The target is a carboxypeptidase-like regulatory domain-containing protein from Paraburkholderia unamae: MSRTTRFYRSVTAASLFVLAASMHVASAQTTAGLPAVQGQNHVEYVTGGIGHDQALALRDAGHTWPLSLGFFGPQGDYLANVHVEITAANAQKLLQAESTGPYMLVKLQPGAYHVTARYEGNTQQKDITIPQGKNEAVSFRF

The starting binder is a nanobody of 113 residues: QVQLQESGGGLVQAGGSLRLSCAASGNMYMDTDAGWYRQAPGKEREFVAAIQTYWFFSYADSVKGRFTISRDNAKNTVYLQMNSLKPEDTAVYYCASIYLNYWGQGTQVTVSS

Folding the sequences together gives this model.
């Protein structure tokens, strides 16, 4: 939780230093800062958003991905290491993955799904429907 | 150096409305997050509302249905429309970008019963 007086014209050099180091690690991205697309059970997904450029790349890519997930803390802060499970309506497990930043994009066929997100012992489940030809955006706030 | 300037605070009766504005230098809000936070005397600063990406709007449970965050990219300005105000909404309100770690100076909102 941030303190108000420490953020006015703040030089959070330690935080900026850490963010800069993280951005240097993320510079391995080759196109628009989008993290590498991964696959599991024929479901493609991508996760990230630690740095500003990577978050913008995920936002822009989300226009063409059927499902966008967002993970946020009680202060609107950005979370990583959220355990995500997605199952189809017939109980088939389609995805079990850890987020590496506040965002995850998932390529799903139109249909009904159960999305479970777990962070530090807190579990939430949301039932979603992926419409034909549209995107669905779902957030979890822990 | 980026600067955030809040305006629109003041004294209002319970049940009333205010709209806060946060103008930013440059193009900060076109490509980043924007949020509102508040701090009452003797309390920790708490989250109010945020536009975290194009797809996601978040609100604290205490303000859902009463407050609305919005953005006008042409004016590089973020707004907080506050309706049905209660005495417990009394606080200094700050706008911020968490990704860029910039914070405004704050504007006082006082809700009288």
């Amino acid at each position: 939780m941030s303190r108000t007086t420490r953020f006015y014209r703040s030089v959070t050099a330690a935080s900026l230093f850490v963010l800069a180091a993280s951005m240097h690690v993320a510079s391995a991205q080759t196109t628009a800062g989008l993290p590498a697309v991964q696959g599991q059970n024929h479901v493609e997904y991508v996760t990230g958003g630690i740095g500003h450029d990577q978050a913008l790349a995920l936002r822009d890519a989300g226009h063409t991905w059927p499902l966008s997930l967002g993970f946020f803390g009680p202060q609107g802060d950005y979370l990583a290491n959220v355990h995500v499970e997605i199952t189809a309506a017939n109980a088939q497990k389609l995805l079990q993955a850890e987020s590496t930043g506040p965002y995850m994009l998932v390529k799903l066929q139109p249909g009904a799904y159960h999305v479970t997100a777990r962070y530090e012992g807190n579990t939430q489940q949301k039932d979603i429907t992926i419409p034909q030809g549209k995107n669905e955006a779902v957030s979890f706030r822990f | 150096q980026v600067q955030l300037q809040e305006s629109g605070g003041g004294l209002v009766q319970a049940g009333g409305s205010l709209r806060l504005s946060c103008a930013a230098s440059g193009n900060m809000y076109m490509d980043t997050d924007a949020g509102w936070y508040r701090q009452a005397p003797g309390k920790e600063r708490e989250f109010v509302a945020a536009i975290q990406t194009y797809w996601f709007f978040s609100y604290a449970d205490s303000v859902k249905g009463r407050f609305t965050i919005s953005r006008d990219n042409a004016k590089n300005t973020v707004y907080l429309q506050m309706n049905s105000l209660k005495p417990e909404d009394t606080a200094v309100y700050y706008c911020a970008s968490i990704y860029l770690n910039y914070w405004g100076q704050g504007t006082q909102v006082t809700v009288s019963s």

The nanobody sits across a patch of mixed structure. On the target, a stretch of β-sheet (S68 to F72, Y103, and A137 to R141) lies beside a helix carrying H52, A55 and R59, and a loop supplies Q75, G76 and Y78. The binder's CDR2 covers the sheet, its CDR1 and CDR3 meet the helix and Y78, and its framework residues Y37 and F47 hydrogen bond to Q75. Residues are numbered straight along each chain, not by an antibody scheme.

Every structure and effect here comes from a prediction, and no binding has been measured. Each trial mutates the working design, the best one so far, and is judged against it.

The first trial makes two mutations in the binder's CDR3, Y99K and N101V. Y99 rests against the target's H52, A55 and Y78 and hydrogen bonds to the backbone of G49, while N101 has no lasting contact. When the pair is modeled, the complex is strongly destabilized. The variant has no reliable placement, so its contacts are unknown. Lysine may be a poor match because it brings a charge to a partly nonpolar spot, though N101V could share the blame.

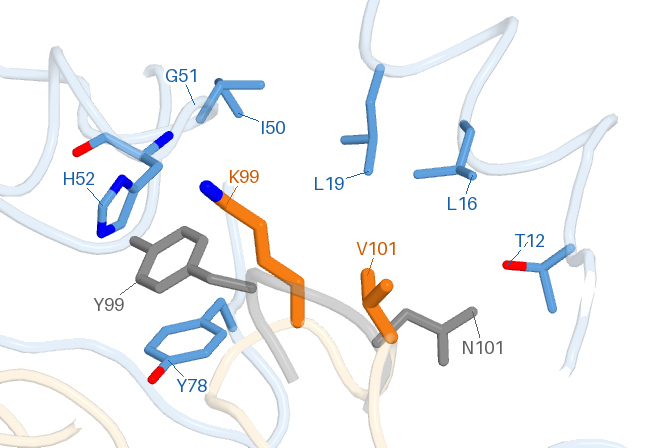
Y99K and N101V laid onto the working design's pose near the target's G51, H52 and Y78, with old side chains gray, new ones orange and target residues blue. Throughout, dashed lines are the polar contacts of just the one model drawn; the text goes by what most predictions agree on, which may be fewer bonds.

Trial 2 is F56E, in CDR2. The binder's F56 lies on the target's sheet, among S68, L69, G70, F72, Y103, A137, V138 and S139. The mutation leaves the nanobody a much weaker predicted binder, with no settled position on the target. Small residues such as G70 and A137 probably form a shallow hollow that a flat ring can fill. Glutamate would cover less of it and bury a charge there.

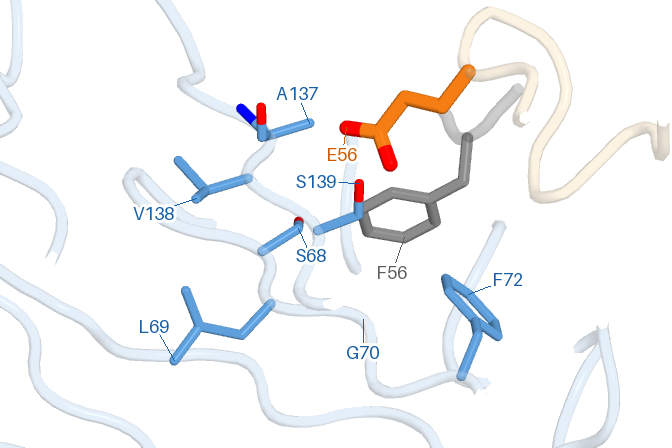
F56E overlaid on the working design's pose, among the target's S68, G70, F72, A137 and S139.

Trial 3 moves to CDR1 with D33T. The binder's D33 both hydrogen bonds to the target's Y78 and presses against it. Following the mutation, computed binding is sharply reduced, and no dependable arrangement emerges. Threonine can form hydrogen bonds too, but its neutral hydroxyl sits on a short, branched side chain. It probably cannot stand in for a well-placed carboxylate, which is a good partner for a tyrosine hydroxyl.

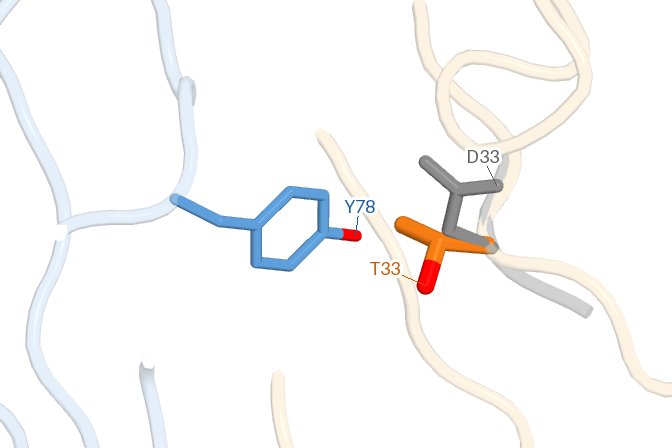
D33T beside the target's Y78, drawn on the working design's pose.

Trial 4 combines Y54H and Y99R. The binder's Y54 leans on the target's R59, and Y99 sits between the target's helix and Y78. Modeled together, the mutations make the complex far less stable and leave its geometry uncertain. Histidine offers R59 a smaller ring, and arginine puts a positive charge where a neutral side chain was packed. Either could be costly, and the trial cannot separate them.

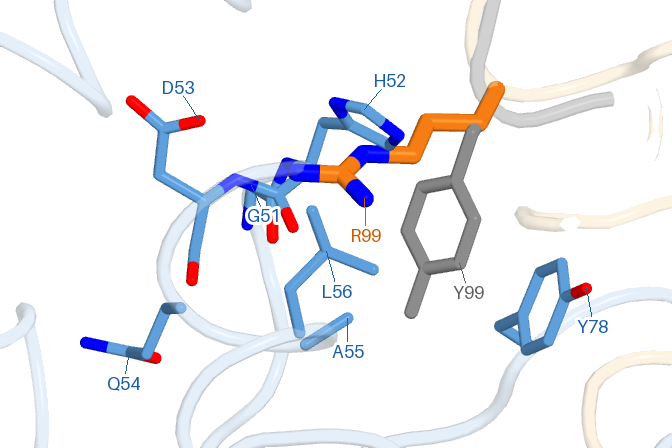
Y99R superimposed on the working design's pose, with the target's H52, A55, L56 and Y78.

Trial 5 changes binder position 99 alone. Y99G removes the side chain that lies against the target's H52, A55 and Y78, and the result is expected to bind far more weakly. No convincing bound structure forms. Since this is a single mutation, it shows that the position matters. The likely costs are lost packing and a floppier CDR3, because glycine allows the backbone many more conformations.

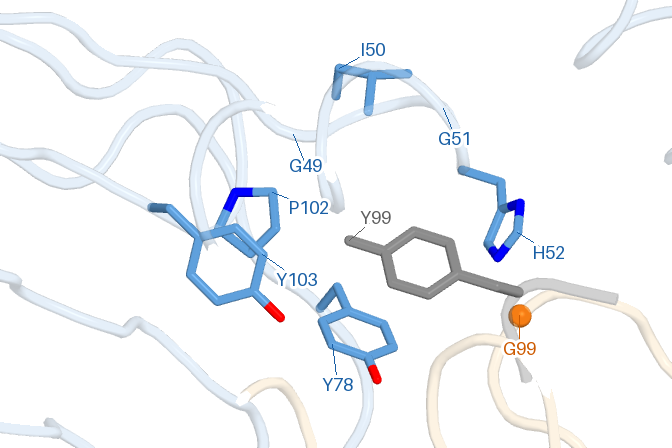
Y99G set on the working design's pose, near the target's G49, H52, Y78 and Y103.

Trial 6 is Y99W, which puts a larger aromatic in place of the tyrosine wedged beside the target's H52 and Y78. After this swap, predicted binding drops steeply, and the nanobody cannot be placed with any certainty. Being aromatic is evidently not enough here. Tryptophan's rigid double ring may simply be too bulky for the space.

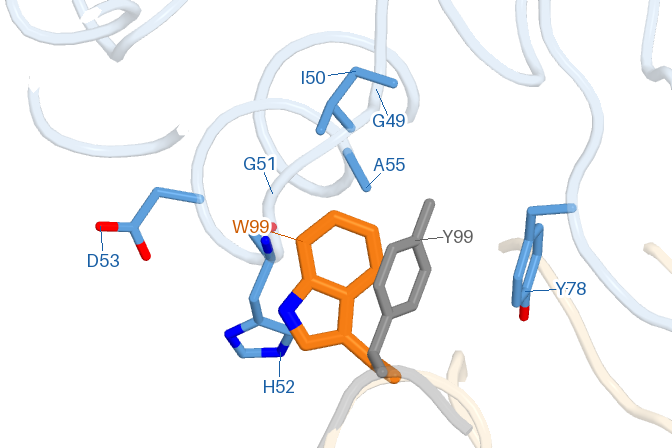
Y99W laid onto the working design's pose, with the target's G49, H52, A55 and Y78.

Trial 7 pairs T53V with F56L in CDR2. The binder's T53 touches the target's R59 and Y103, and F56 covers the sheet around G70. When both are modeled, the complex is badly destabilized, with no trustworthy contacts to inspect. Valine is about the size of threonine but lacks its hydroxyl, and leucine keeps phenylalanine's greasiness but loses its flat face. The missing ring seems the likelier cause, given how broadly it packs, but neither mutation is tested alone.

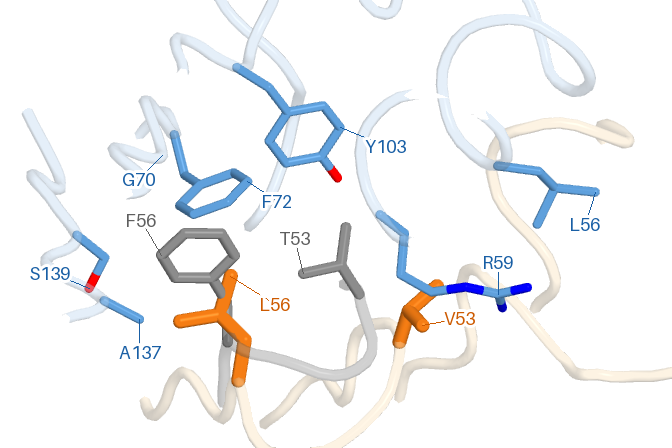
T53V and F56L overlaid on the working design's pose, with the target's R59, G70, F72, Y103 and A137.

Trial 8 makes the mutations D33E and Y54F. In the working design, D33 hydrogen bonds to the target's Y78 and Y54 lies against the target's R59. The pair leaves a far weaker binder in the prediction, and its position is unresolved. Glutamate keeps the charge but carries it one carbon farther out, which may spoil the hydrogen bond. That would agree with D33T in suggesting a need for exact geometry, although the lost hydroxyl at position 54 may also count.

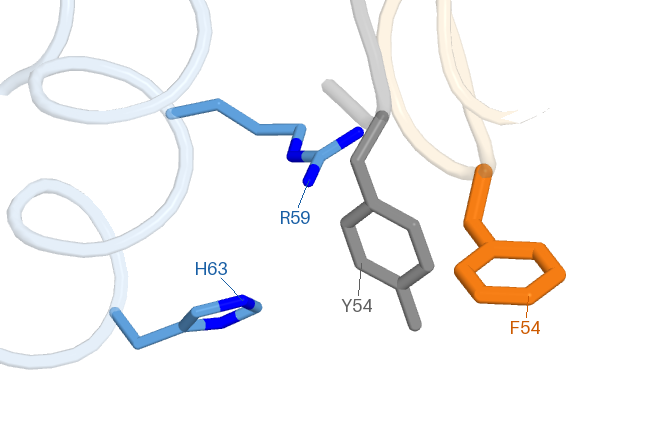
Y54F near the target's R59 and H63, drawn on the working design's pose.

Trial 9 combines T32L in CDR1 with Y99L in CDR3. The binder's T32 only grazes the target's H52, while Y99 contacts H52, A55 and Y78 and bonds to the backbone of G49. Following these mutations, predicted binding is enhanced, and the variant becomes the working design, carrying both leucines forward.

L32 now settles against A55 and L56 on the target's helix. L99 keeps the contact with Y78 but gives up the helix and the hydrogen bond, so that bond is dispensable, at least alongside L32. Plausibly, leucine at 99 supplies an uncharged surface of moderate size, which lysine, arginine, glycine and tryptophan do not, while L32 takes over the grip on the helix. The credit belongs to the pair, since Y99L could be helpful or merely tolerated.

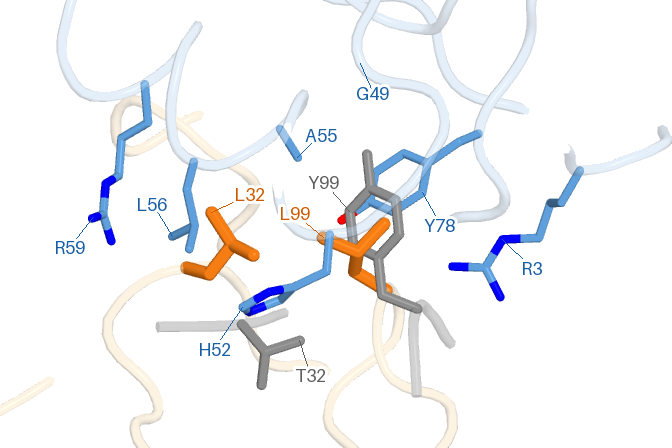
T32L and Y99L with the target's G49, H52, A55, L56, R59 and Y78.

Trial 10 is F56I, a single change to the binder's ring that spans the target's sheet from S68 to S139. When it is modeled, the complex loses much of its stability, and the new contacts are too uncertain to read. Isoleucine is thoroughly hydrophobic, so greasiness alone does not satisfy this position. Taken with the glutamate and leucine variants, it suggests that the sheet needs the breadth and flatness of phenylalanine.

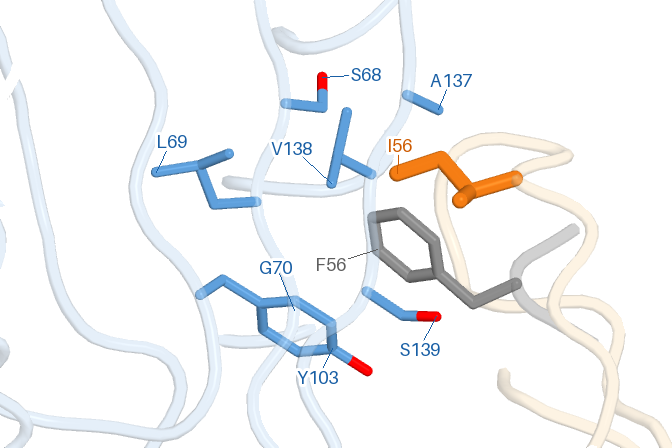
F56I with the target's S68, L69, G70, Y103, A137 and S139.

Trial 11 tests Q52R in CDR2. The binder's Q52 nestles against the target's F72 and Y78 and hydrogen bonds to the backbone of G76. The mutation makes the nanobody a much poorer binder by computation, without a clear docking position. Arginine is longer than glutamine and charged, and it may be hard to accommodate in a spot that a neutral amide already fills.

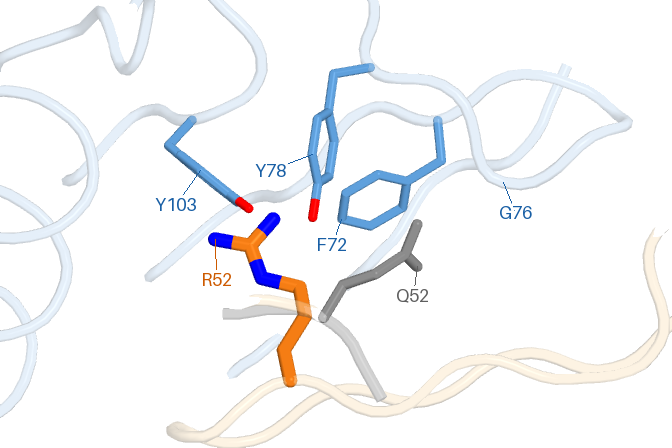
Q52R superimposed on the working design's pose, with the target's F72, G76, Y78 and Y103.

Trial 12 is S58D. The binder's S58 makes only glancing contact with the target's F72 and R141. With aspartate in its place, modeled binding is greatly reduced. One might expect a salt bridge to R141, but there is no reliable structure in which to look for one, and serine's faint contacts do not explain so large a loss. Perhaps a carboxylate next to F72 would have to shed water without gaining a well-aligned partner.

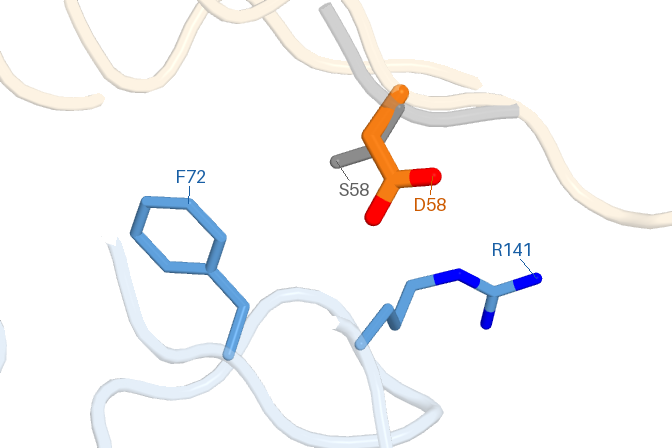
S58D set on the working design's pose, beside the target's F72 and R141.

Trial 13 joins Q52R to Y54F. The binder's Q52 engages the target's F72, G76 and Y78, whereas Y54 has no consistent contact in the current working design. When the two are modeled, the complex is severely destabilized and its arrangement is again unclear. Q52R produces a large loss by itself, so it is probably enough to account for this one. Y54F does not rescue it.

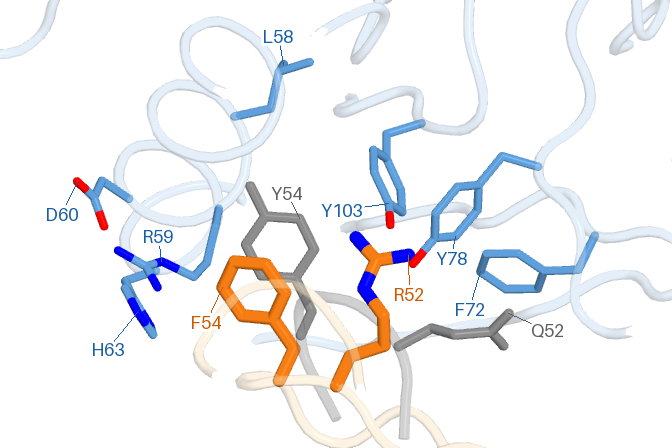
Q52R and Y54F overlaid on the working design's pose, with the target's R59, H63, F72, Y78 and Y103.

Trial 14 is T53L. In the working design, the binder's T53 touches only the target's Y103. The mutation leaves the nanobody a stronger predicted binder, and it joins T32L and Y99L in the working design.

L53 keeps Y103 and also reaches the target's R59, while the binder's L32 gains contact with the target's H52. Leucine probably has the length to bridge sheet and helix, lying against the tyrosine ring and the hydrocarbon stem of the arginine. The valine tried here earlier adds no such length, though it came with F56L and cannot be judged separately.

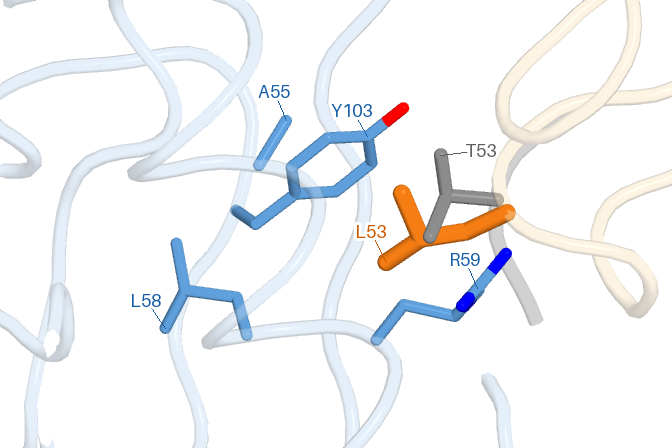
T53L with the target's A55, L58, R59 and Y103.

Trial 15 combines Y29F in CDR1 with Q52R. The binder's Y29 has no regular contact with the target, and Q52 still sits against the target's F72 and Y78, bonded to the backbone of G76. Following the two mutations, predicted binding is much reduced.

This time the contacts can be read. F29 stays out of the interface, while R52 keeps glutamine's interactions and adds a hydrogen bond to Y78, so the contacts do not explain the loss. Every variant with Q52R fares badly, which points to the arginine. Confining its long, charged side chain may cost more than an extra hydrogen bond repays.

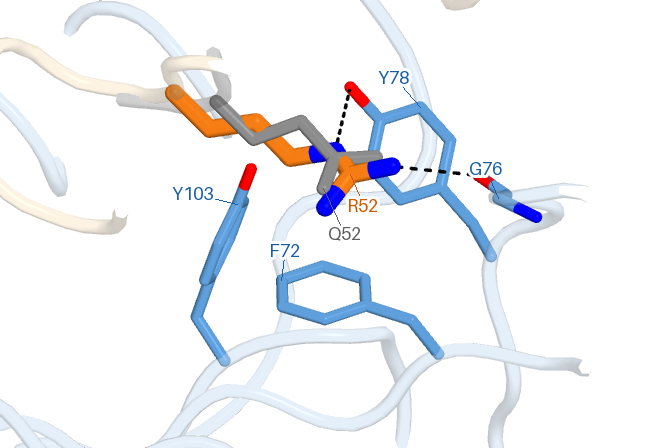
Q52R with the target's F72, G76, Y78 and Y103.

The best design overall carries T32L, T53L and Y99L. It is predicted to bind far better than the starting nanobody, although confidence in its modeled interface is only moderate.

Its sequence is: QVQLQESGGGLVQAGGSLRLSCAASGNMYMDLDAGWYRQAPGKEREFVAAIQLYWFFSYADSVKGRFTISRDNAKNTVYLQMNSLKPEDTAVYYCASILLNYWGQGTQVTVSS

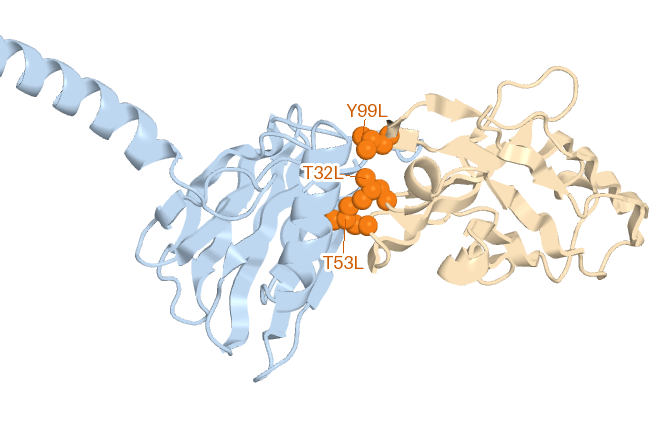
The whole final complex, with the target pale blue, the binder pale orange and the side chains of T32L, T53L and Y99L as orange spheres.

For this target, the predictions favor a binder that lays a flat ring on the sheet, surrounds Y78 and meets the helix with nonpolar side chains. On the binder, that means phenylalanine at 56 over the target's G70 and A137, with aspartate at 33 and glutamine at 52 hydrogen bonding to the target's Y78 and G76 respectively. Leucine at 53 links the target's Y103 and R59. Leucines at 32 and 99, favored as a pair, cover the helix and Y78. The binder's Y37 and F47 hold the target's Q75, and its W55 lies against the helix and A137, though no trial tests these positions.

The predictions argue against replacing the binder's F56 with a charged or branched side chain, changing the reach of D33, or introducing arginine at 52 or aspartate at 58. At 99 they disfavor glycine and tryptophan, and probably positive charges too. What they reward is keeping the ring at 56 and the hydrogen bonds to the target's Q75 to Y78 loop, while adding medium-sized hydrophobic side chains along its helix.